The target is the bacterial phosphocarrier protein HPr: MTIDNQLGMHARAAARIVRLAEKAKGQVFIEKDGISVDAGSVLDILTLNCPMGCTVTVRAAMAEDKDVVESIERLIKNKFGEPE

The starting binder is an antibody Fv: VH: QVQLVQSGAEVKKPGASVKVSCKASGYISRHAHIHWVRQAPGQGLEWMGTINLYTGLTNYAQKFQGRVSMTRDTSTSTVYMELSSLRYEDTAVYYCARNELLFDEDDPDTVLLFIAYWGQGTLVTVSS VL: QSVLTQPASVSGSPGQSITISCTGTSSDVGRYDFFSWYQQHPGKAPKLMIYEVSYRASGVSSRFSGSKSGNTASLTISGLQAEDEADYYCFSLFSITGPVFGGGTKLTVL

Structure prediction before any mutation:
């Protein structure tokens, strides 16, 4: 997944990711350059430091959470709901 | 409410390791991390690293990479910080601290994130 | 040397106002609002005074206020009292080196 919004994966984007991730039954992760962070933690997401053009992978620990992964992927594809 | 109670003072020789505990009481949110901060005598505050209480994932300051290990025991609500290969300059008070995260009531995308609660500190003295 | 620069000391008389500065860069203070001020009395743990640049922590007197302009954050204490005599640290949760404290400022109330 490529981060395509101008502001990147900033605080407001992190808040939206966390609200989707909290619907999961297990843990959900965001990965960049071999580093995994907790998709349910704003602090972890911001520590990843993902500007526009950054490539990330969204993963779930449990197969039952595939729809949560897909919802986060749609959020990213929609530029976190930002016009640019 | 939230209280952080740390283990007692320690005296160690150079080359040894020290393990400081931090027991959290009260509500522990999904967003909580324990931060470790030290203060050498007469010096300022120095951030060492964090542990995510929910996942156990850690993030260490580059200065301490390879010497610091942070772990948690969820059954006792206790976090541990272990510093190895101790030197005289590691003599300091070691604090654990917990962040708070708030979402604005009128704009849930507005995030307030800050280190709010501190333990009482643990003096670690490294001497011969 | 600290990424965040504070004066080593400031002083004021009871009833006066003082300001403690904390200067960083466009990559930390100028970029992020996850910025806090801590008060520390001798032998005690730090106490949160201001978070997110300008929000007062619960139970902190309205005599304490925070602001930011460009790459400089400021803590202002009005109506100085003897108990305000302490060390004060600024803190940025994000910088190029990660979370970082300023070097600290000793406030003396004369």
């Amino acid at each position: 997944m490529t981060i395509d919004n101008q502001l990147g994966m900033h605080a407001r984007a992190a808040a939206r990711i966390v609200r989707l991730a909290e619907k999961a039954k297990g843990q959900v992760f965001i990965e960049k350059d071999g580093i995994s962070v907790d998709a349910g933690s704003v602090l972890d997401i911001l520590t990843l430091n993902c500007p526009m053009g950054c490539t990330v992978t969204v993963r779930a620990a449990m197969a039952e959470d595939k729809d949560v992964v897909e919802s986060i992927e749609r959020l990213i594809k929609n530029k976190f709901g930002e016009p640019e | 409410q939230v209280q952080l109670v740390q283990s007692g003072a320690e005296v160690k020789k150079p080359g040894a390791s020290v393990k400081v505990s931090c027991k959290a009481s009260g509500y522990i949110s999904r967003h909580a991390h324990i931060h470790w901060v030290r203060q050498a005598p007469g010096q300022g505050l120095e951030w060492m690293g964090t542990i995510n209480l929910y996942t156990g994932l850690t993030n260490y300051a580059q200065k301490f990479q390879g010497r610091v290990s942070m772990t948690r025991d969820t059954s006792t609500s206790t976090v541990y910080m272990e510093l190895s290969s101790l030197r005289y300059e590691d003599t300091a008070v070691y604090y654990c601290a917990r962040n708070e995260l708030l979402f604005d009531e009128d704009d849930p995308d507005t995030v307030l994130l800050f280190i709010a609660y501190w333990g009482q500190g643990t003096l670690v003295t490294v001497s011969s | 040397q600290s990424v965040l620069t504070q004066p080593a000391s400031v002083s004021g008389s009871p009833g006066q106002s003082i300001t403690i500065s904390c200067t960083g860069t466009s990559s930390d203070v100028g970029r992020y609002d996850f910025f806090s001020w801590y008060q520390q009395h001798p032998g005690k743990a730090p106490k949160l005074m201001i978070y997110e640049v300008s929000y007062r922590a619960s139970g902190v007197s309205s005599r304490f206020s925070g602001s930011k302009s460009g790459n400089t954050a400021s803590l202002t204490i009005s109506g100085l009292q003897a108990e305000d005599e302490a060390d004060y640290y600024c803190f940025s949760l994000f910088s190029i080196t990660g979370p970082v404290f300023g070097g600290g400022t000793k406030l003396t109330v004369l």

The site combines a basic helix bearing Arg12, Arg16 and Arg19, a hydrophobic patch of Val42, Leu43 and Leu46, and the acidic Asp38 and Asp44. Binder residues are marked VH or VL, unmarked residues belong to HPr, and numbering runs sequentially along each chain. All structures and binding outcomes here are computer predictions, not measurements. Each design is made from, and compared with, the best one so far, called the template.

VH Asn52 hydrogen-bonds to Asp38 and Asp44, VH Thr55 rests on Asp38, and VH Leu101 touches Val42. What does VH Asn52→Leu/Thr55→Ser/Leu101→Ile do?

Result: It is predicted to impair binding greatly, and no reliable bound structure emerges. Leucine cannot supply asparagine's hydrogen bonds to the two acids, a plausible cause, though the three replacements are not separated.

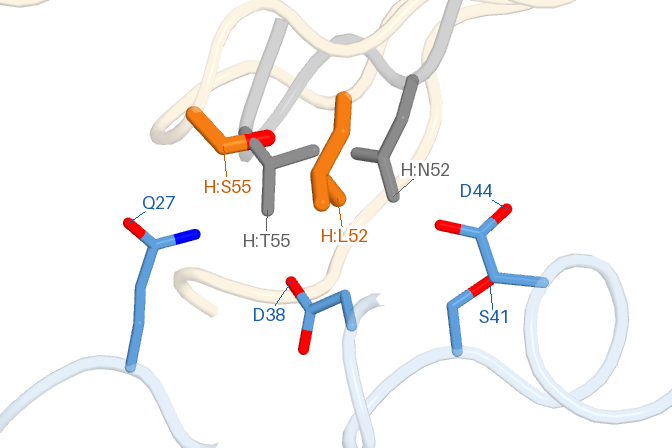
VH Asn52→Leu/Thr55→Ser near Asp38 and Asp44, with old side chains gray, new ones orange and target residues blue. Here and below, any dashes link polar atoms that lie close in one sampled model; the text counts only contacts that most of the models share.

VH Leu113 lies against Leu43. How does VH Leu113→Phe fare?

Result: A weaker binder is expected. The ring finds no lasting contact, and VL Phe34 and VL Phe94 lose Leu46 and Leu43, respectively. The extra bulk may disturb the packing around the hydrophobic patch.

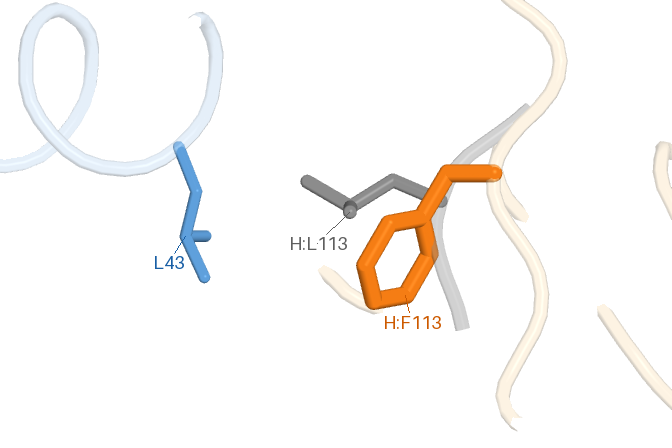
VH Leu113→Phe beside Leu43.

VH Thr58 has no stable partner, VH Leu113 meets Leu43, and VL Phe94 covers Leu43 and Leu46. What follows from VH Thr58→Arg/Leu113→Asn with VL Phe94→Trp?

Result: This design is expected to be a much weaker binder. Its placement on HPr is uncertain, so it is only a guess that altering two neighbors of Leu43 together spoils the fit.

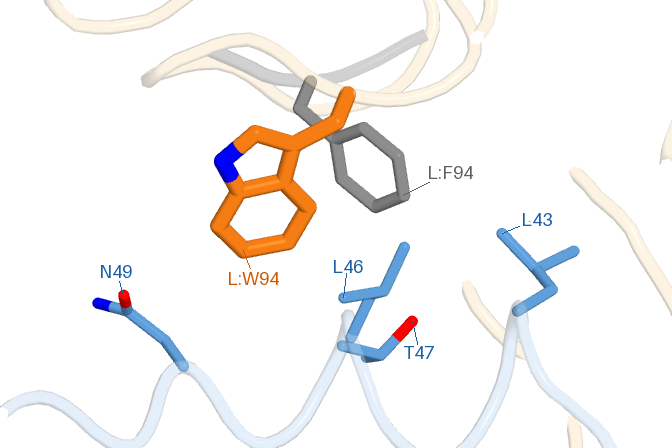
VL Phe94→Trp with Leu43, Leu46, Thr47 and Asn49.

VH His35 only grazes Leu43. What happens with VH His35→Tyr?

Result: The replacement is predicted to impair binding. Tyrosine does settle against Leu43, so the contacts do not explain the loss; perhaps the larger ring crowds its own antibody neighbors.

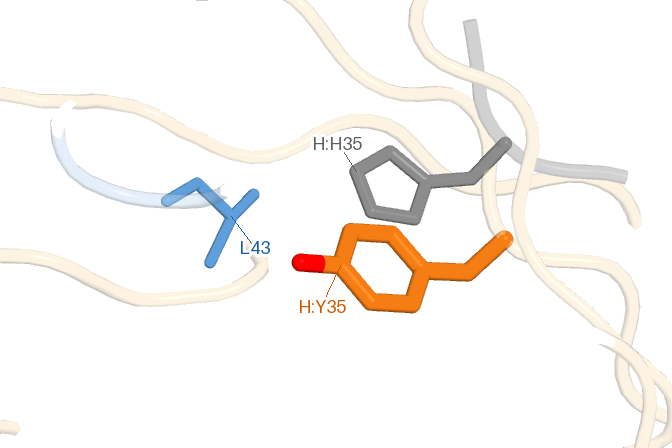
VH His35→Tyr beside Leu43.

VH Pro108 bonds through its backbone to Arg19, VH Asp109 forms salt bridges with the helix arginines, VH Thr110 brushes Arg12, and VH Leu113 touches Leu43. What comes of VH Pro108→Val/Asp109→Asn/Thr110→Ser/Leu113→Thr?

Result: Weaker binding is expected. The antibody shifts, with the backbones of VH Val108 and VH Ser110 bonding to Arg19. VH Asn109 hydrogen-bonds to Arg16 but cannot form salt bridges, VH Thr113 leaves Leu43, and VH Arg30 loses its salt bridge to Asp38. Any of these losses could contribute.

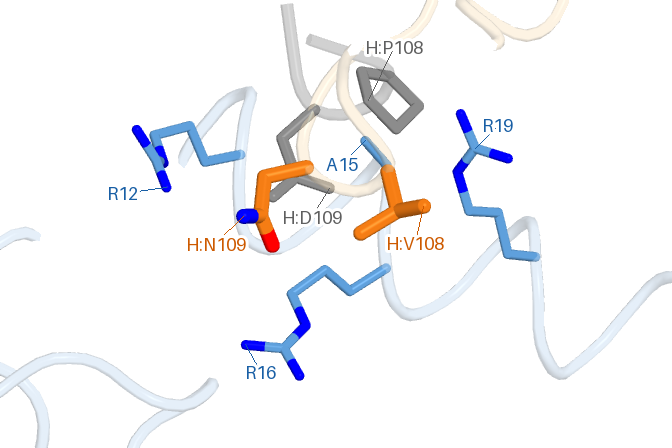
VH Pro108→Val/Asp109→Asn with Arg12, Arg16 and Arg19.

VH His33 both leans on Leu43 and hydrogen-bonds to Asp44. What is the effect of VH His33→Lys?

Result: Binding is predicted to be severely impaired, with no dependable pose. Although lysine could pair with an acid, its flexible chain probably cannot replace a compact ring that packs and bonds at once.

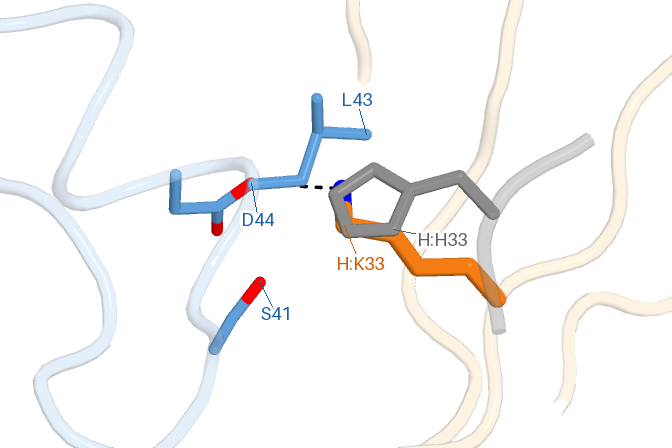
VH His33→Lys with Ser41, Leu43 and Asp44.

VL Phe94 spans Leu43 and Leu46. How does VL Phe94→Trp do alone?

Result: It is expected to give a weaker binder. Tryptophan keeps Leu46 but loses Leu43, the antibody moves, and VH Leu101 comes off Val42. The larger ring seems to fit this patch less well.

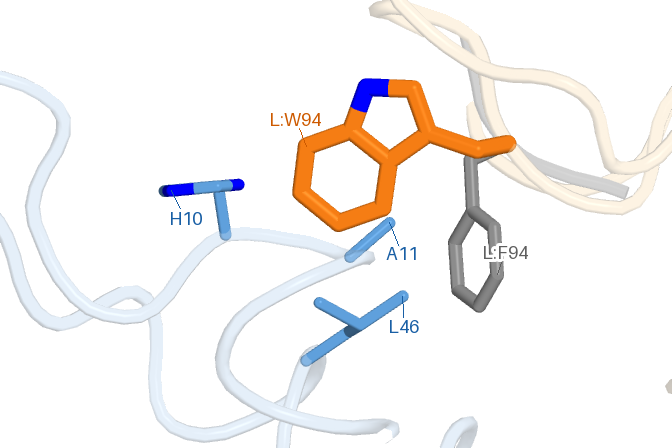
VL Phe94→Trp near His10, Ala11 and Leu46, with the old binder laid onto the new pose.

VH Asp109 pairs its charge with Arg12, Arg16 and Arg19. Where does VH Asp109→Leu lead?

Result: Predicted binding is essentially unchanged, and the template stays. Leucine lies against Arg12, Ala15 and Arg16, while VH Phe103 loses Ala15. Arginine has a hydrocarbon stem, and packing there may compensate for the salt bridges, which are often worth little when exposed to water.

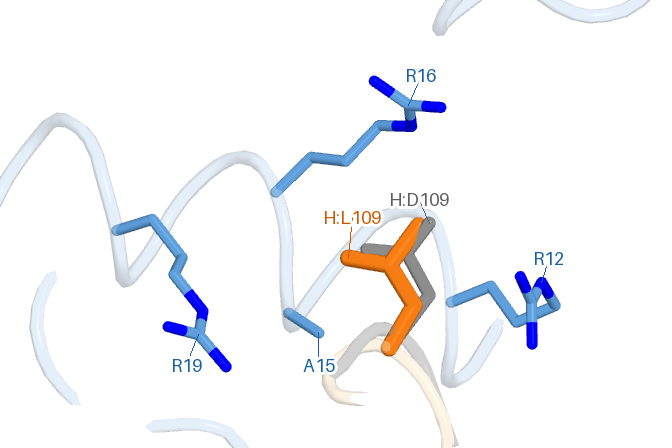
VH Asp109→Leu with Arg12, Ala15, Arg16 and Arg19.

VH Leu101 touches Val42, VH Phe103 touches Ala15, VH Leu113 touches Leu43, and VL Arg31 has no regular partner. What about VH Leu101→Gln/Phe103→Leu/Leu113→Asp with VL Arg31→Tyr?

Result: This is expected to be a stronger binder, and it becomes the template. In a shifted pose, VH Gln101 hydrogen-bonds to the backbone of Gly40 and Val42, VH Leu103 rests on Arg19, VH Asp113 meets Val42, and VL Tyr31 skims His10. VH Arg30 trades Asp38 for the backbone of Ala24, Lys25 and Gly26. Glutamine's amide may help by satisfying backbone groups that leucine cannot, but no replacement can be credited alone.

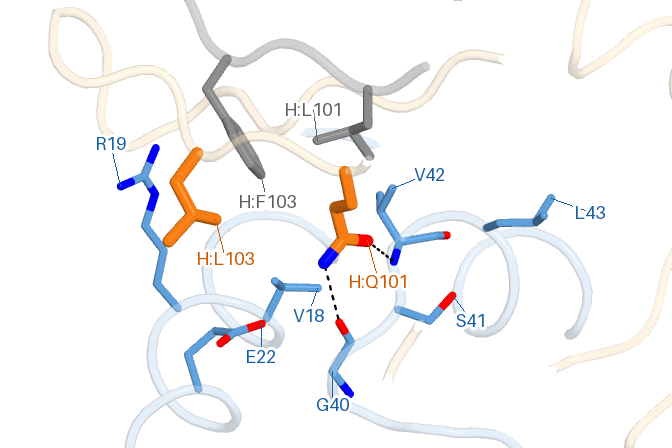
VH Leu101→Gln/Phe103→Leu with Arg19, Gly40 and Val42.

VL Thr97 makes no sustained contact with HPr. Does VL Thr97→Glu matter?

Result: Binding is predicted to stay about level, so the replacement is not kept. Glutamate also finds no partner, which probably explains the indifference.

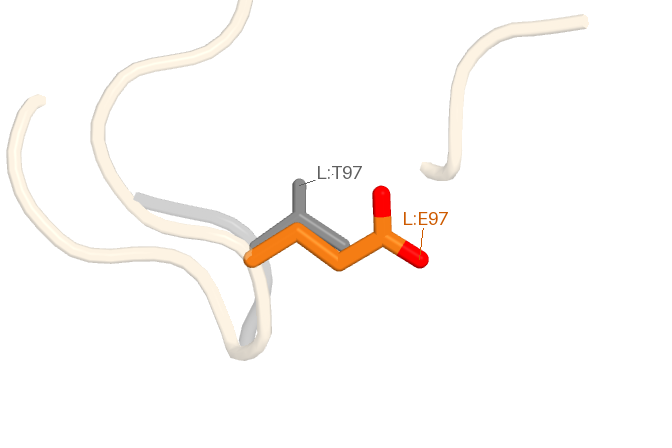
VL Thr97→Glu, with no target residue close enough to draw.

VH Gln101 bonds to Gly40 and Val42, the backbones of VH Pro108 and VH Thr110 bond to Arg19, and VH Asp109 pairs with Arg16. How does VH Gln101→Leu/Pro108→Tyr/Asp109→Val/Thr110→His turn out?

Result: A far weaker binder is expected, and its position on HPr cannot be trusted. Removing the amide, the charge and a loop-stiffening proline together may cost both polar contacts and loop shape.

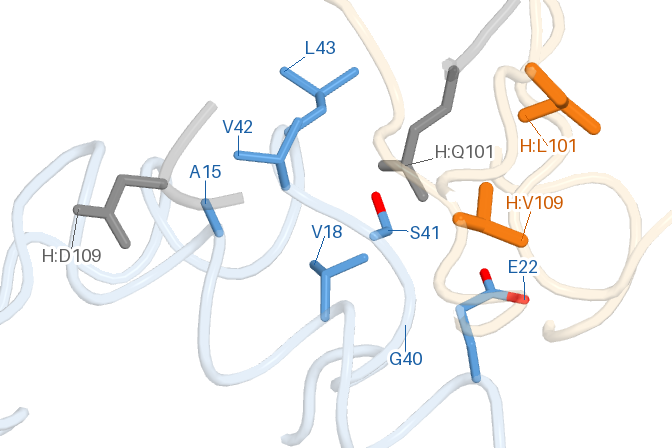
VH Gln101→Leu/Asp109→Val near Ala15, Gly40 and Val42, with the variant laid onto the earlier pose.

VH Asn52 bonds to Asp38 and Asp44, VH Leu57 sits on Val37, and VL Tyr32 on Ala11. What do VH Asn52→Tyr/Leu57→Asp and VL Tyr32→Val bring?

Result: They are predicted to impair binding sharply. VH Tyr52 still bonds to Asp38, but neither it nor VH His33 bonds to Asp44, and VL Val32 loses touch with the target. VH Asp57 puts a negative charge beside Asp44, so repulsion probably adds to the lost hydrogen bonds.

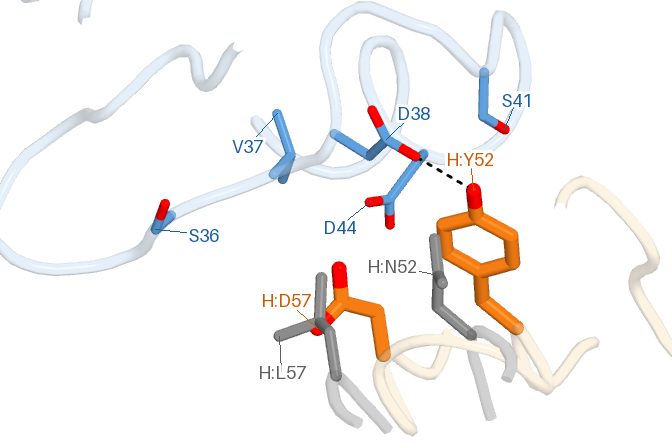
VH Asn52→Tyr/Leu57→Asp with Val37, Asp38 and Asp44.

VH Leu103 contacts Arg19 and VL Tyr32 contacts Ala11, while VH Ala32 and VL Tyr55 hold nothing steadily. What happens with VH Ala32→Asn/Leu103→Phe and VL Tyr32→Phe/Tyr55→Lys?

Result: The design is expected to be a weaker binder. VH Phe103 spreads across Val18, Arg19 and Glu22, VL Phe32 keeps Ala11, and the other two remain unengaged. VH Asn52 loses its bond to Asp38, but the contacts reveal no clear cause.

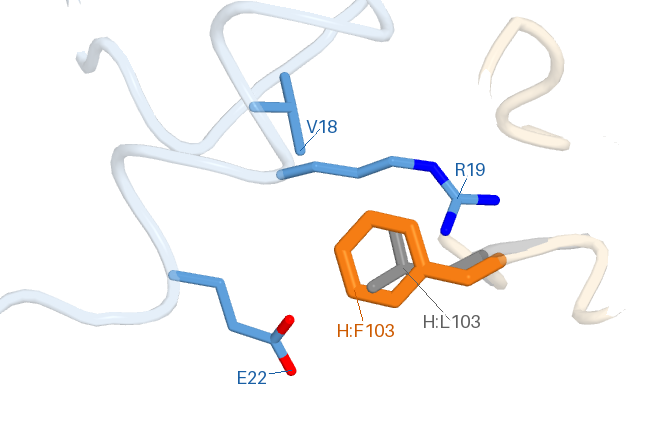
VH Leu103→Phe with Val18, Arg19 and Glu22.

VH Thr55 now lightly brushes Gln27, Phe29 and Asp38. What does VH Thr55→Gln change?

Result: Predicted binding is much the same, and the template stands. Glutamine reaches the backbone of Ser36 with a hydrogen bond, whose benefit may be offset by the cost of fixing a flexible side chain.

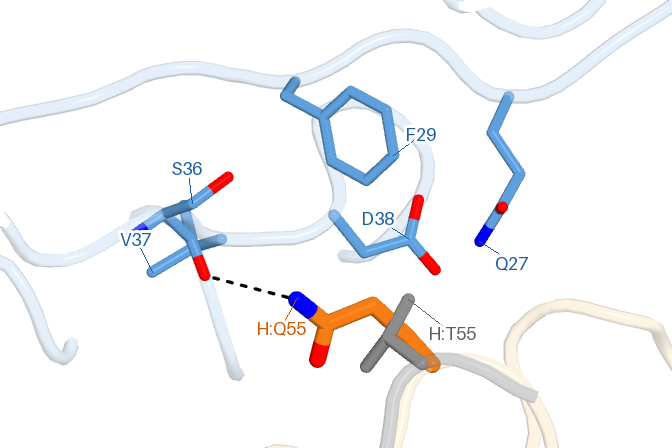
VH Thr55→Gln with Gln27, Phe29, Ser36 and Asp38.

VH Thr55 has only those glancing contacts, and VH Ala32 and VL Thr97 have no lasting ones. How do VH Ala32→Thr/Thr55→Ser and VL Thr97→Glu fare together?

Result: They are predicted to improve binding, and all three enter the template. None holds the target steadily, yet the pose changes: VH Arg30 leaves its backbone partners for Gln27, VH His31 meets Ser41, and VH Leu57 meets Asp44. The gain seems indirect, arising from how the antibody sits.

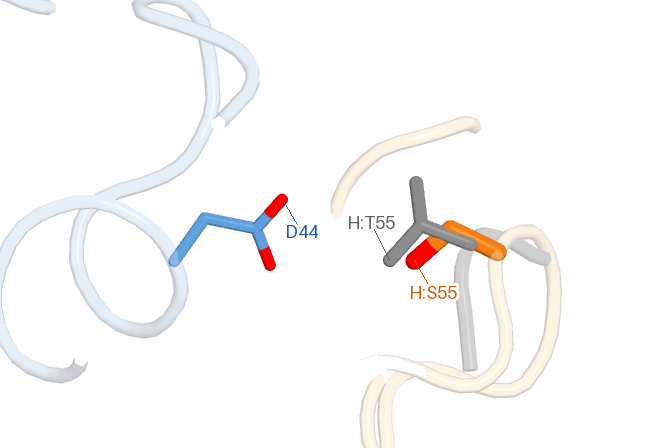
VH Thr55→Ser near Asp44, with the old binder laid onto the new pose.

VL Ser95 has no consistent contact with HPr. What comes of VL Ser95→Asn?

Result: A stronger binder is expected, and this design takes over as the template. Asparagine just reaches Leu46, while VH Arg30 regains its salt bridge with Asp38. So faint a local contact suggests that the benefit comes from a small adjustment across the interface.

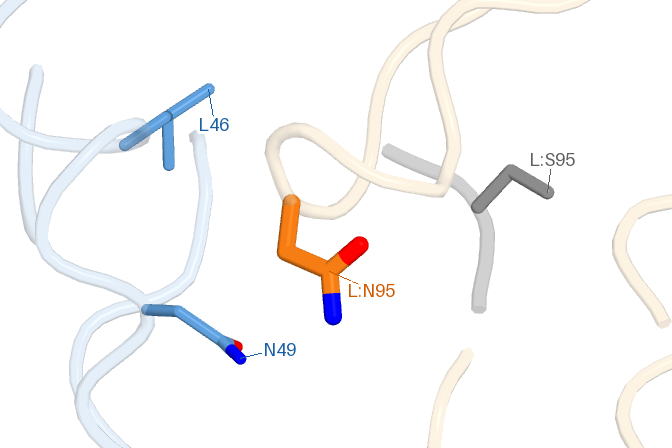
VL Ser95→Asn near Leu46 and Asn49, with the old binder laid onto the new pose.

VH Arg30 touches Gln27 and pairs with Asp38; VH Ser55 grazes Asp44, VH Asp109 the basic helix, and VL Asn95 the side of Leu46. What follows from VH Arg30→Glu/Ser55→Gly/Asp109→Arg with VL Asn95→Ser?

Result: Binding is predicted to be greatly impaired. VH Glu30 and VH Arg109 make only faint contacts, and VH Gly55 and VL Ser95 make no stable ones. Arg12 loses its bonds to VH Thr110 and VL Glu52. Both charge reversals face like charges, at Asp38 and Arg16, which probably compounds the loss of the helpful asparagine.

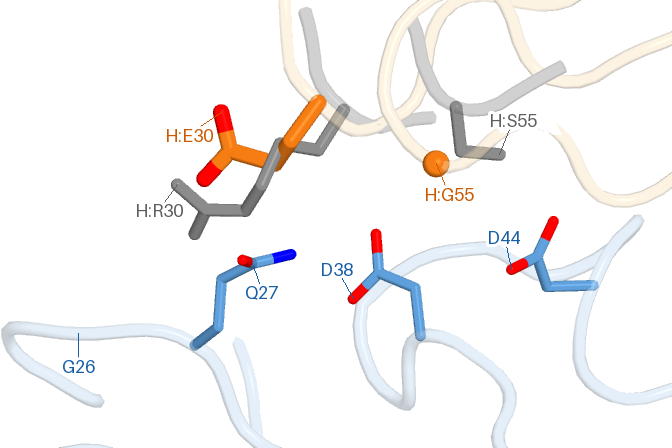
VH Arg30→Glu/Ser55→Gly with Gln27, Asp38 and Asp44.

VH Ser55 is just within reach of Asp44. What does VH Ser55→Thr do?

Result: It is expected to give a much weaker binder. Threonine grazes Asp44 just as serine does, but distant contacts rearrange: VH Thr110 loses Arg12, as does VL Phe34, and VH Asp113 loses Val42, despite gains such as a salt bridge from VH Asp109 to Arg16. The added methyl group may disfavor this template's seating, though the local contacts do not show how.

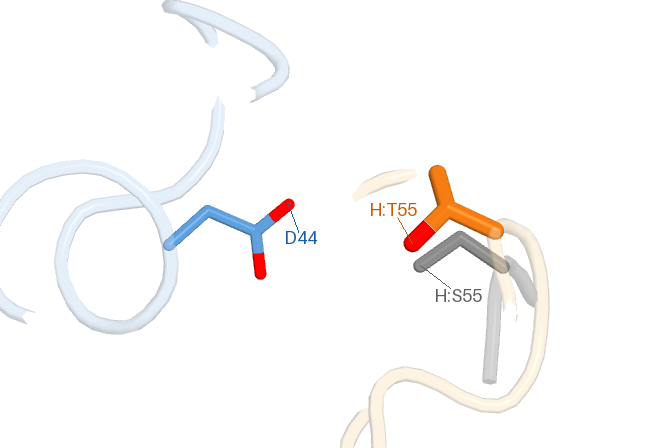
VH Ser55→Thr beside Asp44.

The best design overall carries VH Ala32→Thr/Thr55→Ser/Leu101→Gln/Phe103→Leu/Leu113→Asp and VL Arg31→Tyr/Ser95→Asn/Thr97→Glu, and is expected to be a far stronger binder than the start: VH: QVQLVQSGAEVKKPGASVKVSCKASGYISRHTHIHWVRQAPGQGLEWMGTINLYSGLTNYAQKFQGRVSMTRDTSTSTVYMELSSLRYEDTAVYYCARNEQLLDEDDPDTVLDFIAYWGQGTLVTVSS VL: QSVLTQPASVSGSPGQSITISCTGTSSDVGYYDFFSWYQQHPGKAPKLMIYEVSYRASGVSSRFSGSKSGNTASLTISGLQAEDEADYYCFSLFNIEGPVFGGGTKLTVL

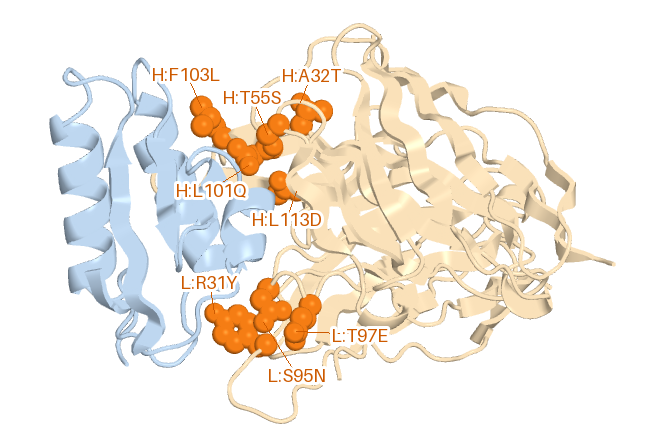
The final complex, with HPr pale blue, the binder pale orange and the side chains that differ from the start as orange spheres.

The predictions favor a binder that surrounds Leu43 with closely fitted side chains and offers hydrogen bonds to neighboring Asp44. VH His33 does both, supported by the amide of VH Asn52 and the uncharged VH Leu57. VH Gln101 bonds to the backbone of Gly40 and Val42, VH Asp113 lies against Val42 and Leu43, and VH Leu103 rests on Arg19, although these three arrived together in a larger set. Single replacements support serine over threonine at VH 55 and asparagine over serine at VL 95, despite their slight contacts.

Around this center, the favored design matches charges, with VH Arg30 at Asp38 and VL Asp33 and VL Glu52 at Arg12, while the rings of VL Tyr31, VL Phe34 and VL Phe94 cover the stretch from Leu7 to Ala15. VH 109 tolerates leucine in the starting design, so not every salt bridge appears essential. The predictions disfavor lysine at VH 33 and bulkier rings at VH 35, VH 113 and VL 94. On the less certain evidence of combined replacements, they also argue against removing the amide at VH 52 or placing like charges near Asp38, Asp44 or the helix arginines.